# Substitutions in an antibody Fv modelled against a fatty acid kinase subunit A-like domain

An aspartate in a short helical stretch was the most distinctive residue of this site, lying against the backbone of the antibody's third heavy-chain loop. The target was a fatty acid kinase subunit A-like C-terminal domain-containing protein from a marine sediment metagenome, possibly represented by just one domain. All structures and binding effects described here were predicted by computation, and none was observed experimentally.

Target sequence: MTRAKSAVKSIEITRAVRSTQIKGLKIKKKQAIGLLDGDLVTAGDKTTDVLNQVLAKLNLDEAEVITIYQGADTKPAEAEKVSSTIREQHPQLQVEVVNGGQPHYHYIVSVE

Starting Fv: VH: QVQLKESGPGLVAPSQSLSITCTVSGFSLSRAIINWVRQPPGKGLEWLGMILSRGSTHYNSALKSRLSISKDNSKSQVFLKMNSLHTDDTARYYCAREWFSSPGYWGQGTTLTVSS VL: DIQMTQSPASLSASVGETVTITCRASGNVGIYVAWYQQKQGKSPQLLVYYTSNLADGVPSRFSGSGSGTQYSLKINSLQPEDFGSYYCQHVYTPHRTFGGGTKLEIK

The predicted pose of the binder on its target:
Amino acid sequence: MTRAKSAVKSIEITRAVRSTQIKGLKIKKKQAIGLLDGDLVTAGDKTTDVLNQVLAKLNLDEAEVITIYQGADTKPAEAEKVSSTIREQHPQLQVEVVNGGQPHYHYIVSVE
Amino acid sequence: QVQLKESGPGLVAPSQSLSITCTVSGFSLSRAIINWVRQPPGKGLEWLGMILSRGSTHYNSALKSRLSISKDNSKSQVFLKMNSLHTDDTARYYCAREWFSSPGYWGQGTTLTVSS
Amino acid sequence: DIQMTQSPASLSASVGETVTITCRASGNVGIYVAWYQQKQGKSPQLLVYYTSNLADGVPSRFSGSGSGTQYSLKINSLQPEDFGSYYCQHVYTPHRTFGGGTKLEIK
Repeated sequence: MTRAKSAVKSIEITRAVRSTQIKGLKIKKKQAIGLLDGDLVTAGDKTTDVLNQVLAKLNLDEAEVITIYQGADTKPAEAEKVSSTIREQHPQLQVEVVNGGQPHYHYIVSVE
Repeated sequence: QVQLKESGPGLVAPSQSLSITCTVSGFSLSRAIINWVRQPPGKGLEWLGMILSRGSTHYNSALKSRLSISKDNSKSQVFLKMNSLHTDDTARYYCAREWFSSPGYWGQGTTLTVSS
Repeated sequence: DIQMTQSPASLSASVGETVTITCRASGNVGIYVAWYQQKQGKSPQLLVYYTSNLADGVPSRFSGSGSGTQYSLKINSLQPEDFGSYYCQHVYTPHRTFGGGTKLEIK
């Protein structure tokens, strides 16, 4: 296990159930929000844009594997486009897409 | 501290080959992406290619037939080779480590002059 | 391959002025644009990554912006140490391309 000591980064993409402000970030009901290791770090209109914004906070040059867990409400074509874009932009990464089926979370993503 | 240092032959005759070594320290080459960039005198930057952490390579499409990038992780060295040199290849050659998909840490560069 | 068209090629400005350098990509590069500063006789240094993020140690008077195919580097309140050359680069695909550069001269 050459990477057993490396920290795994976790990304969660969902929609806000109410309007609020968390850590200086204003959030509207139904807005897409992105969490990095449990911390809310961004929000926006499209779940895929929010996912890309969270990924941009990580230096992926040192990462080896990204696993994308597709939620129940996410269309397979959208998830495939997300994964193909990541592969093109970060050719060193192994990108895996899994039908996670999880409710509420459009994407759960692990980076190792 | 991250450091990169290029070393090469300085002066080479046309039609010969170039070999430049980038020696790195302060990071593991096996987990880094290294770019090569050149700059002709008085001109702009030209991306040459890169070697990924697991050893695969990508090249400037206009130069691909003449370029080869390789590395030795145990020696902390990256190698740029270019064949069939001509005077337009006169430039300062840099290696750089990627940081957020961008060449973020640069060597001082080494000058290659291609002249008869 | 995606080309980066940078303008202007040269620019003169006084200390304290605000300047903007632009790059146009020949195709959509999303957030994947970087900016570099190169002082005379020195190696390039990364200023901005992913369109708008400042690299470590870069003063807040620098800012990047843009989307799609249009990108800008803005320098507020120019200082004497800001003269030199500036380059944009897309990092969207493996074949990364630099803009032609902008030489900034301080009056």

HC and LC mark the antibody's heavy and light chains, and residues without a prefix belong to the target. Numbering is sequential along each chain and follows no antibody scheme. The starting design, which served as the first lead, covered two patches: one from Ala56 to Glu62, including the aspartate Asp61, and another from Glu88 to Gln92.

(1) The first candidate combined HC Leu52→Val/HC Phe100→Tyr/LC Thr93→Ser. The leucine had rested against Pro91 and Gln92, and the threonine against Glu88. The phenylalanine had covered Lys57, Leu58 and Asn59, with backbone hydrogen bonds to Asn59 and Asp61. The candidate was superior by the score and became the current lead. Most contacts persisted, except that with Lys57, while HC Met50, HC His58 and LC Pro94 gained contact with Pro91. The smaller valine may have let them approach, although no substitution was tested alone.

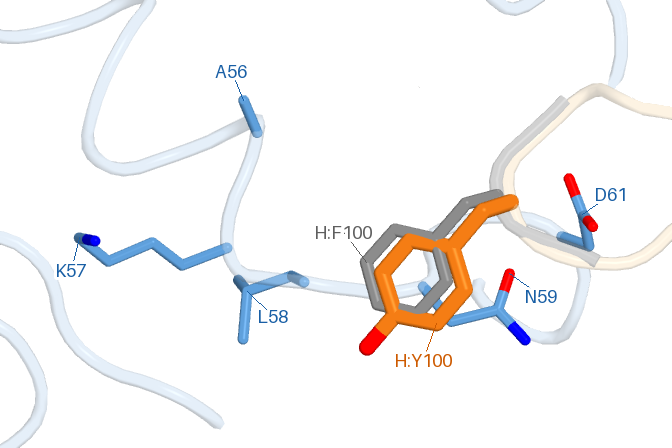
HC Phe100→Tyr beside target Lys57, Leu58, Asn59 and Asp61, with the old side chain in gray, the new one in orange and target residues in blue. The close-ups each come from a single predicted structure, whose polar contacts are dashed; a bond that most other predictions lack is treated as absent in the text.

(2) HC Ser53→Lys replaced a residue that only grazed Gln92. The predicted effect was strongly negative. The lysine met Gln92 and hydrogen-bonded to the backbone of Asp61 and Ala63, but HC Val52 lost Pro91 and Gln92, and HC Trp99 lost its backbone bond to Asp61. Accommodating the long side chain probably displaced these neighbours.

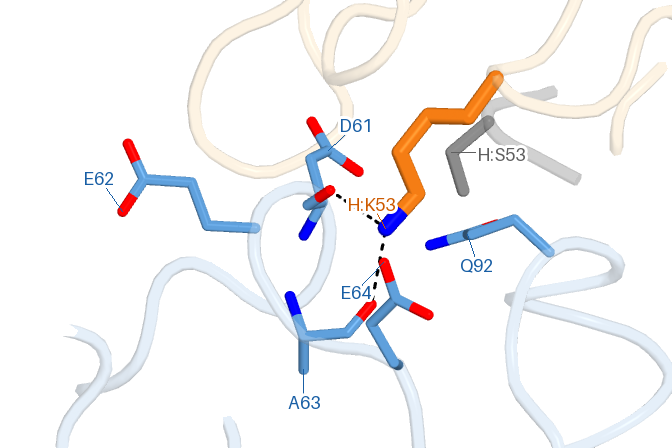
HC Ser53→Lys with target Asp61, Ala63 and Gln92.

(3) HC Val52→Phe enlarged the side chain lying against Pro91 and Gln92. This was predicted to weaken binding greatly. The ring still touched both residues, yet HC Ile33 lost Gln92, and HC Met50 and HC His58 lost Pro91. A bulky group here seemed to hold the surrounding residues away from the target.

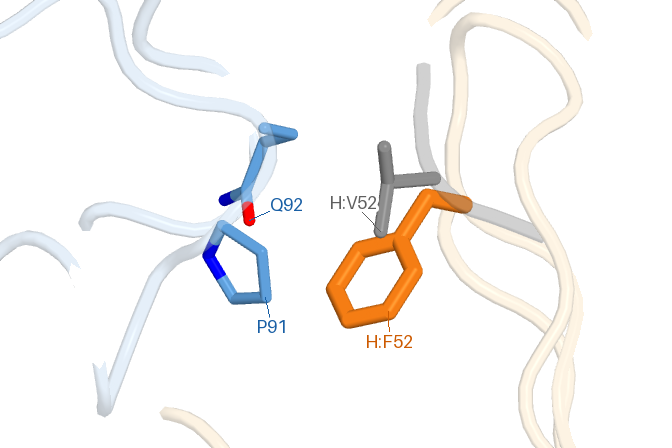
HC Val52→Phe with target Pro91 and Gln92.

(4) HC Ile33→Asn introduced an amide where the isoleucine had sat against Asp61 and Gln92. The candidate proved inferior by the score. The asparagine formed a hydrogen bond to Gln92, which apparently did not repay the loss of a nonpolar side chain spanning both patches.

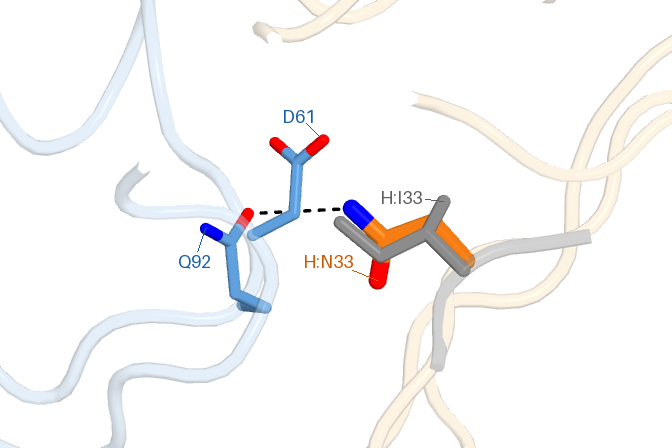
HC Ile33→Asn with target Asp61 and Gln92.

(5) HC Glu98→Ser removed a carboxylate that lay close to Asp61. The predicted effect was positive, and the current lead now carried the serine, which made only light contact with Asp61. LC Arg96 gained a hydrogen bond to the Gln89 backbone, while LC Pro94 left Pro91. Relief of repulsion between neighbouring negative charges was the likeliest explanation.

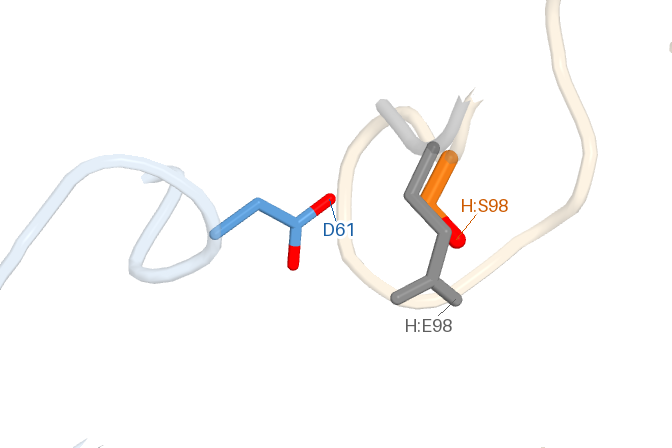
HC Glu98→Ser with target Asp61.

(6) In HC Arg54→Asn/HC Ser56→Val, the outgoing arginine had lain along Gln92 and hydrogen-bonded to the backbone of Pro91 and Gln92, while the serine had brushed Pro91. Predicted binding was essentially unchanged, and neither substitution was kept. The asparagine made only faint contacts with Pro91 and Gln92, and the valine made no lasting ones. HC Met50 lost Pro91 and HC Tyr100 gained Lys57, but the contacts did not clearly explain why the lost bonds cost so little.

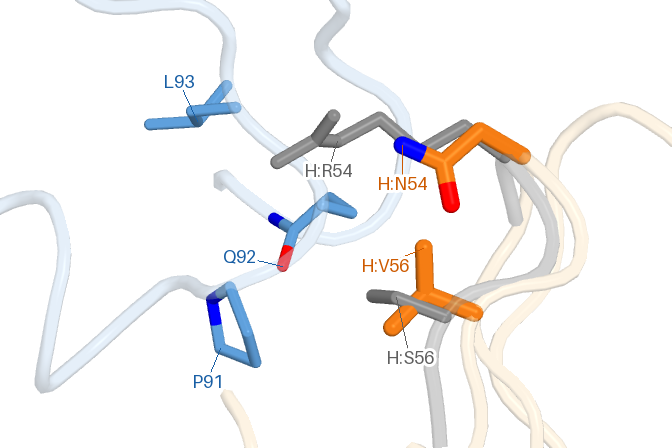
HC Arg54→Asn/HC Ser56→Val with target Pro91, Gln92 and Leu93.

(7) HC His58→Tyr/LC Tyr92→Met altered residues that had touched Pro91 and Gln89, respectively. The pair was predicted to strengthen binding, and both entered the current lead. The new tyrosine stayed on Pro91, whereas the methionine scarcely reached Gln89. HC Arg31 gained contact with Glu64, and HC Tyr100 met Lys57 and added a hydrogen bond to the Asn59 backbone. Some contacts with Glu88, Gln89 and Pro91 were lost elsewhere. Aromatic rings stack well on proline, which may have helped, but the two contributions could not be separated.

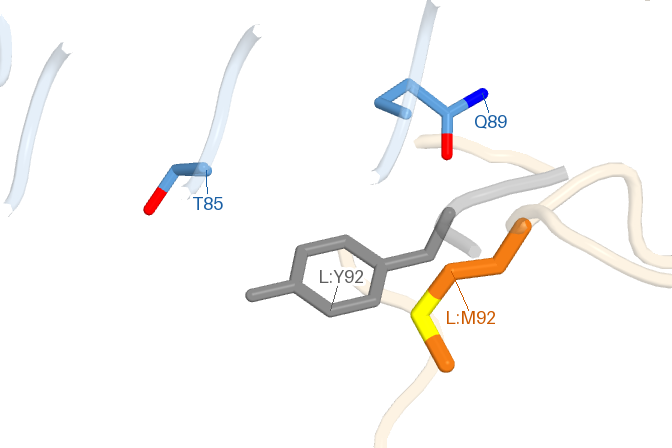
LC Tyr92→Met with target Thr85 and Gln89.

(8) The next candidate carried HC Tyr58→Ser/LC Ile31→Phe/LC Tyr50→Trp. HC Tyr58 had covered Pro91, while LC Tyr50 had rested on Ala56 and LC Ile31 had skimmed it. By the score, it was inferior to the current lead. The tryptophan kept Ala56, but neither the serine nor the phenylalanine held a stable contact, and the HC Tyr100 side chain lost its bonds to the Lys57 and Asn59 backbone. Uncovering Pro91 was one plausible cause.

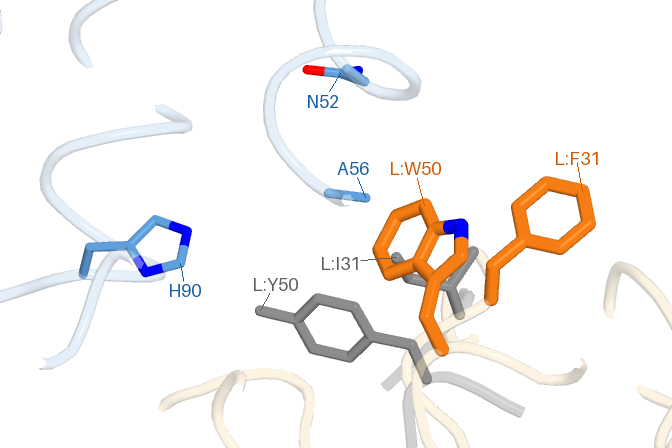
LC Tyr50→Trp/LC Ile31→Phe with target Asn52, Ala56 and His90.

(9) HC Arg97→Lys exchanged the basic residue in a salt bridge with Glu62. The predicted effect was neutral, and the arginine was retained. Lysine formed the same bridge, suggesting that positive charge mattered more than the shape of the group carrying it.

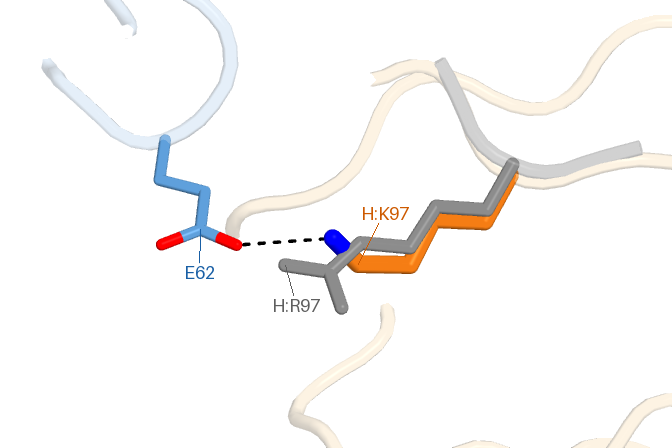
HC Arg97→Lys with target Glu62.

(10) HC Arg54→Ile removed a side chain that, in the current lead, touched Gln92 and hydrogen-bonded to the backbone of Pro91, Gln92 and Leu93. Binding was predicted to weaken. The isoleucine kept only the contact with Gln92, and other links to Glu64, Gln89 and Gln92 lapsed. Because asparagine had been tolerated in an earlier pair, this position may have preferred a polar residue without strictly requiring arginine.

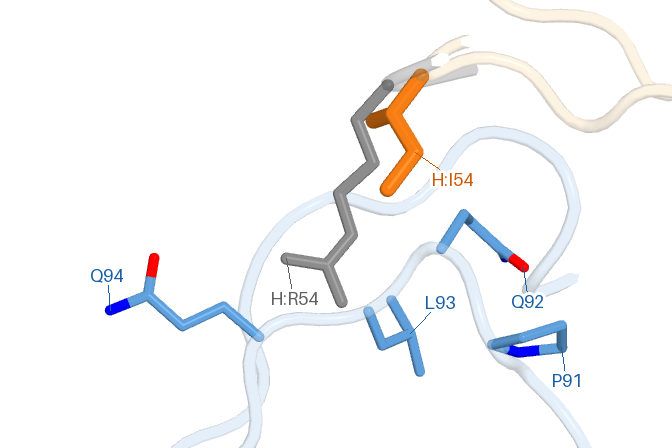
HC Arg54→Ile with target Pro91, Gln92, Leu93 and Gln94.

(11) HC Arg97→Tyr/LC Tyr32→Pro changed both the salt-bridge partner of Glu62 and a ring resting on Gln89. The candidate was far inferior by the score. The new tyrosine hydrogen-bonded to Glu62 and the proline still touched Gln89, but HC Arg31 lost its salt bridge with Glu64. Either the missing positive charge or a proline-induced distortion of the light-chain loop could have been responsible.

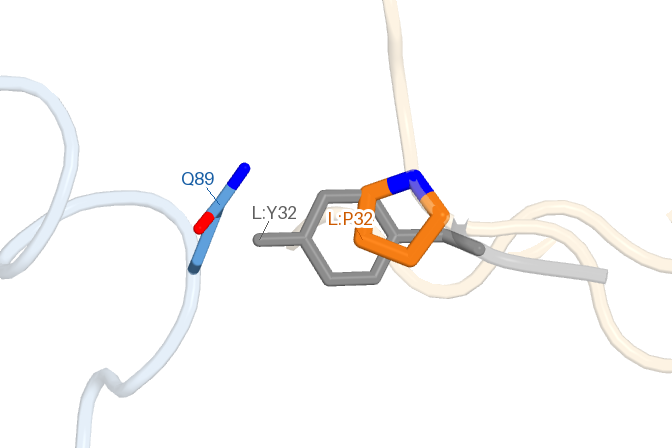
LC Tyr32→Pro with target Gln89.

(12) HC Ser53→Leu/LC Ser93→Thr replaced two serines, the first at the fringe of Gln92 and the second hydrogen-bonded to Gln89 through both backbone and side chain. Their joint predicted effect was negative. The leucine settled against Gln92, while HC Arg54 lost its hold on Pro91 and Gln92. The threonine moved to Glu88, and LC Tyr32 and LC Arg96 took up bonds to Gln89. As with lysine, a larger residue at HC position 53 appeared to disturb a neighbour, though the threonine may also have contributed.

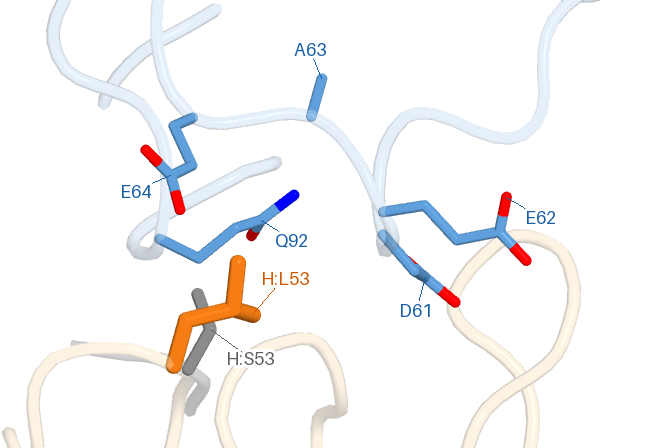
HC Ser53→Leu with target Asp61, Glu62, Glu64 and Gln92.

(13) HC Arg31→His/HC Trp99→Leu/LC Val91→Tyr affected three loops. The arginine had formed a salt bridge with Glu64, the tryptophan had touched Asn59 and bonded through its backbone to Asp61, and the valine backbone had bonded to Gln89. A large weakening of binding was predicted. The histidine offered Glu64 only a hydrogen bond, the leucine kept the Asp61 bond but lost Asn59, and the tyrosine hardly met Gln89. HC Tyr100 also left Lys57, so the cost may have had several sources.

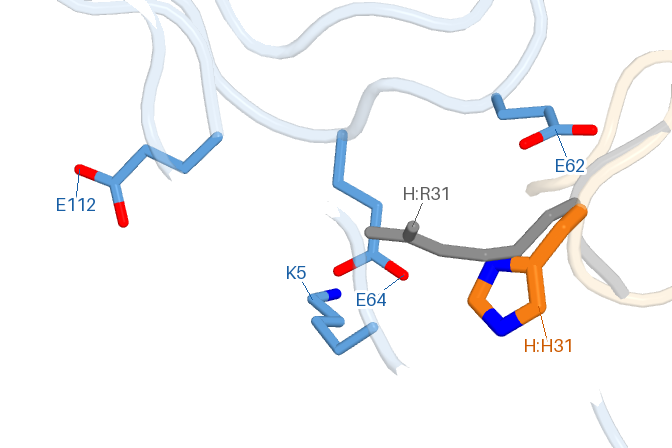
HC Arg31→His with target Glu62 and Glu64.

(14) HC Arg31→Tyr/HC Ser101→Thr changed the partner of Glu64 and a serine whose backbone bonded to Asp61. The score placed this candidate below the current lead. The threonine preserved the backbone bond, whereas the tyrosine lost Glu64 and only brushed Asp61 and Glu62. The broken salt bridge was the likelier cause, although it was not isolated.

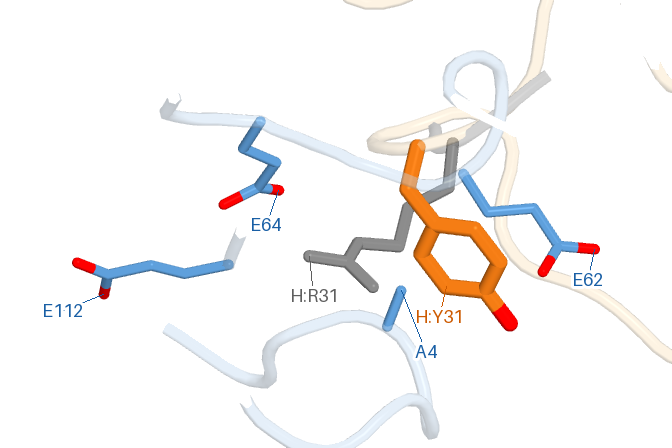
HC Arg31→Tyr with target Glu62 and Glu64.

(15) HC Tyr100→Gly removed the side chain that covered Lys57, Leu58 and Asn59 and hydrogen-bonded to the Lys57 and Asn59 backbone. Its predicted effect was large and negative. The glycine's own backbone still bonded to Asn59 and Asp61, and new light-chain contacts with Ala56 and Glu88 did not compensate. The ring probably supplied important buried surface, and glycine may also have loosened the loop.

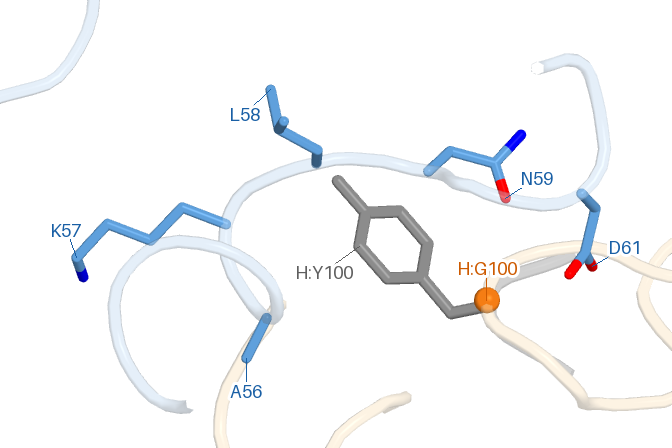
HC Tyr100→Gly with target Lys57, Leu58, Asn59 and Asp61.

The best design overall was candidate 7, carrying HC Leu52→Val/HC His58→Tyr/HC Glu98→Ser/HC Phe100→Tyr/LC Tyr92→Met/LC Thr93→Ser. It was far superior to the start by the score, and its interface was predicted with confidence.

Final Fv: VH: QVQLKESGPGLVAPSQSLSITCTVSGFSLSRAIINWVRQPPGKGLEWLGMIVSRGSTYYNSALKSRLSISKDNSKSQVFLKMNSLHTDDTARYYCARSWYSSPGYWGQGTTLTVSS VL: DIQMTQSPASLSASVGETVTITCRASGNVGIYVAWYQQKQGKSPQLLVYYTSNLADGVPSRFSGSGSGTQYSLKINSLQPEDFGSYYCQHVMSPHRTFGGGTKLEIK

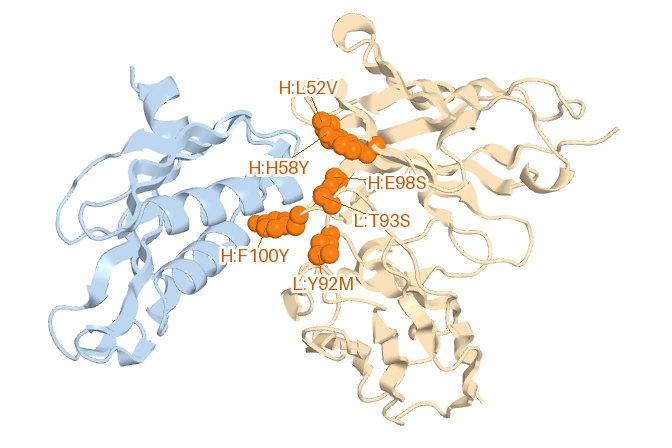
The final complex, with the target in pale blue, the binder in pale orange and side chains that differ from the start as orange spheres.

Taken together, the predictions favored a binder that held Asp61 with the backbone of HC residues 99 to 101, helped by a small, uncharged serine at HC position 98. They favored an aromatic ring at HC position 100 over Lys57 to Asn59, and positive charge at HC position 97 for Glu62 and, less certainly, at HC position 31 for Glu64. Around Pro91 and Gln92, they favored compact aliphatic residues at HC positions 33 and 52, a small residue at 53, a polar one at 54 and probably a ring at 58. The light chain completed the modelled interface, with LC Tyr32, LC Val91 and LC Ser93 meeting Gln89 and LC Tyr50 covering Ala56, although none was tested alone. The predictions disfavored an acid beside Asp61, bulk at HC positions 52 and 53, loss of the ring at HC position 100, and new hydrogen bonds gained at the expense of existing packing.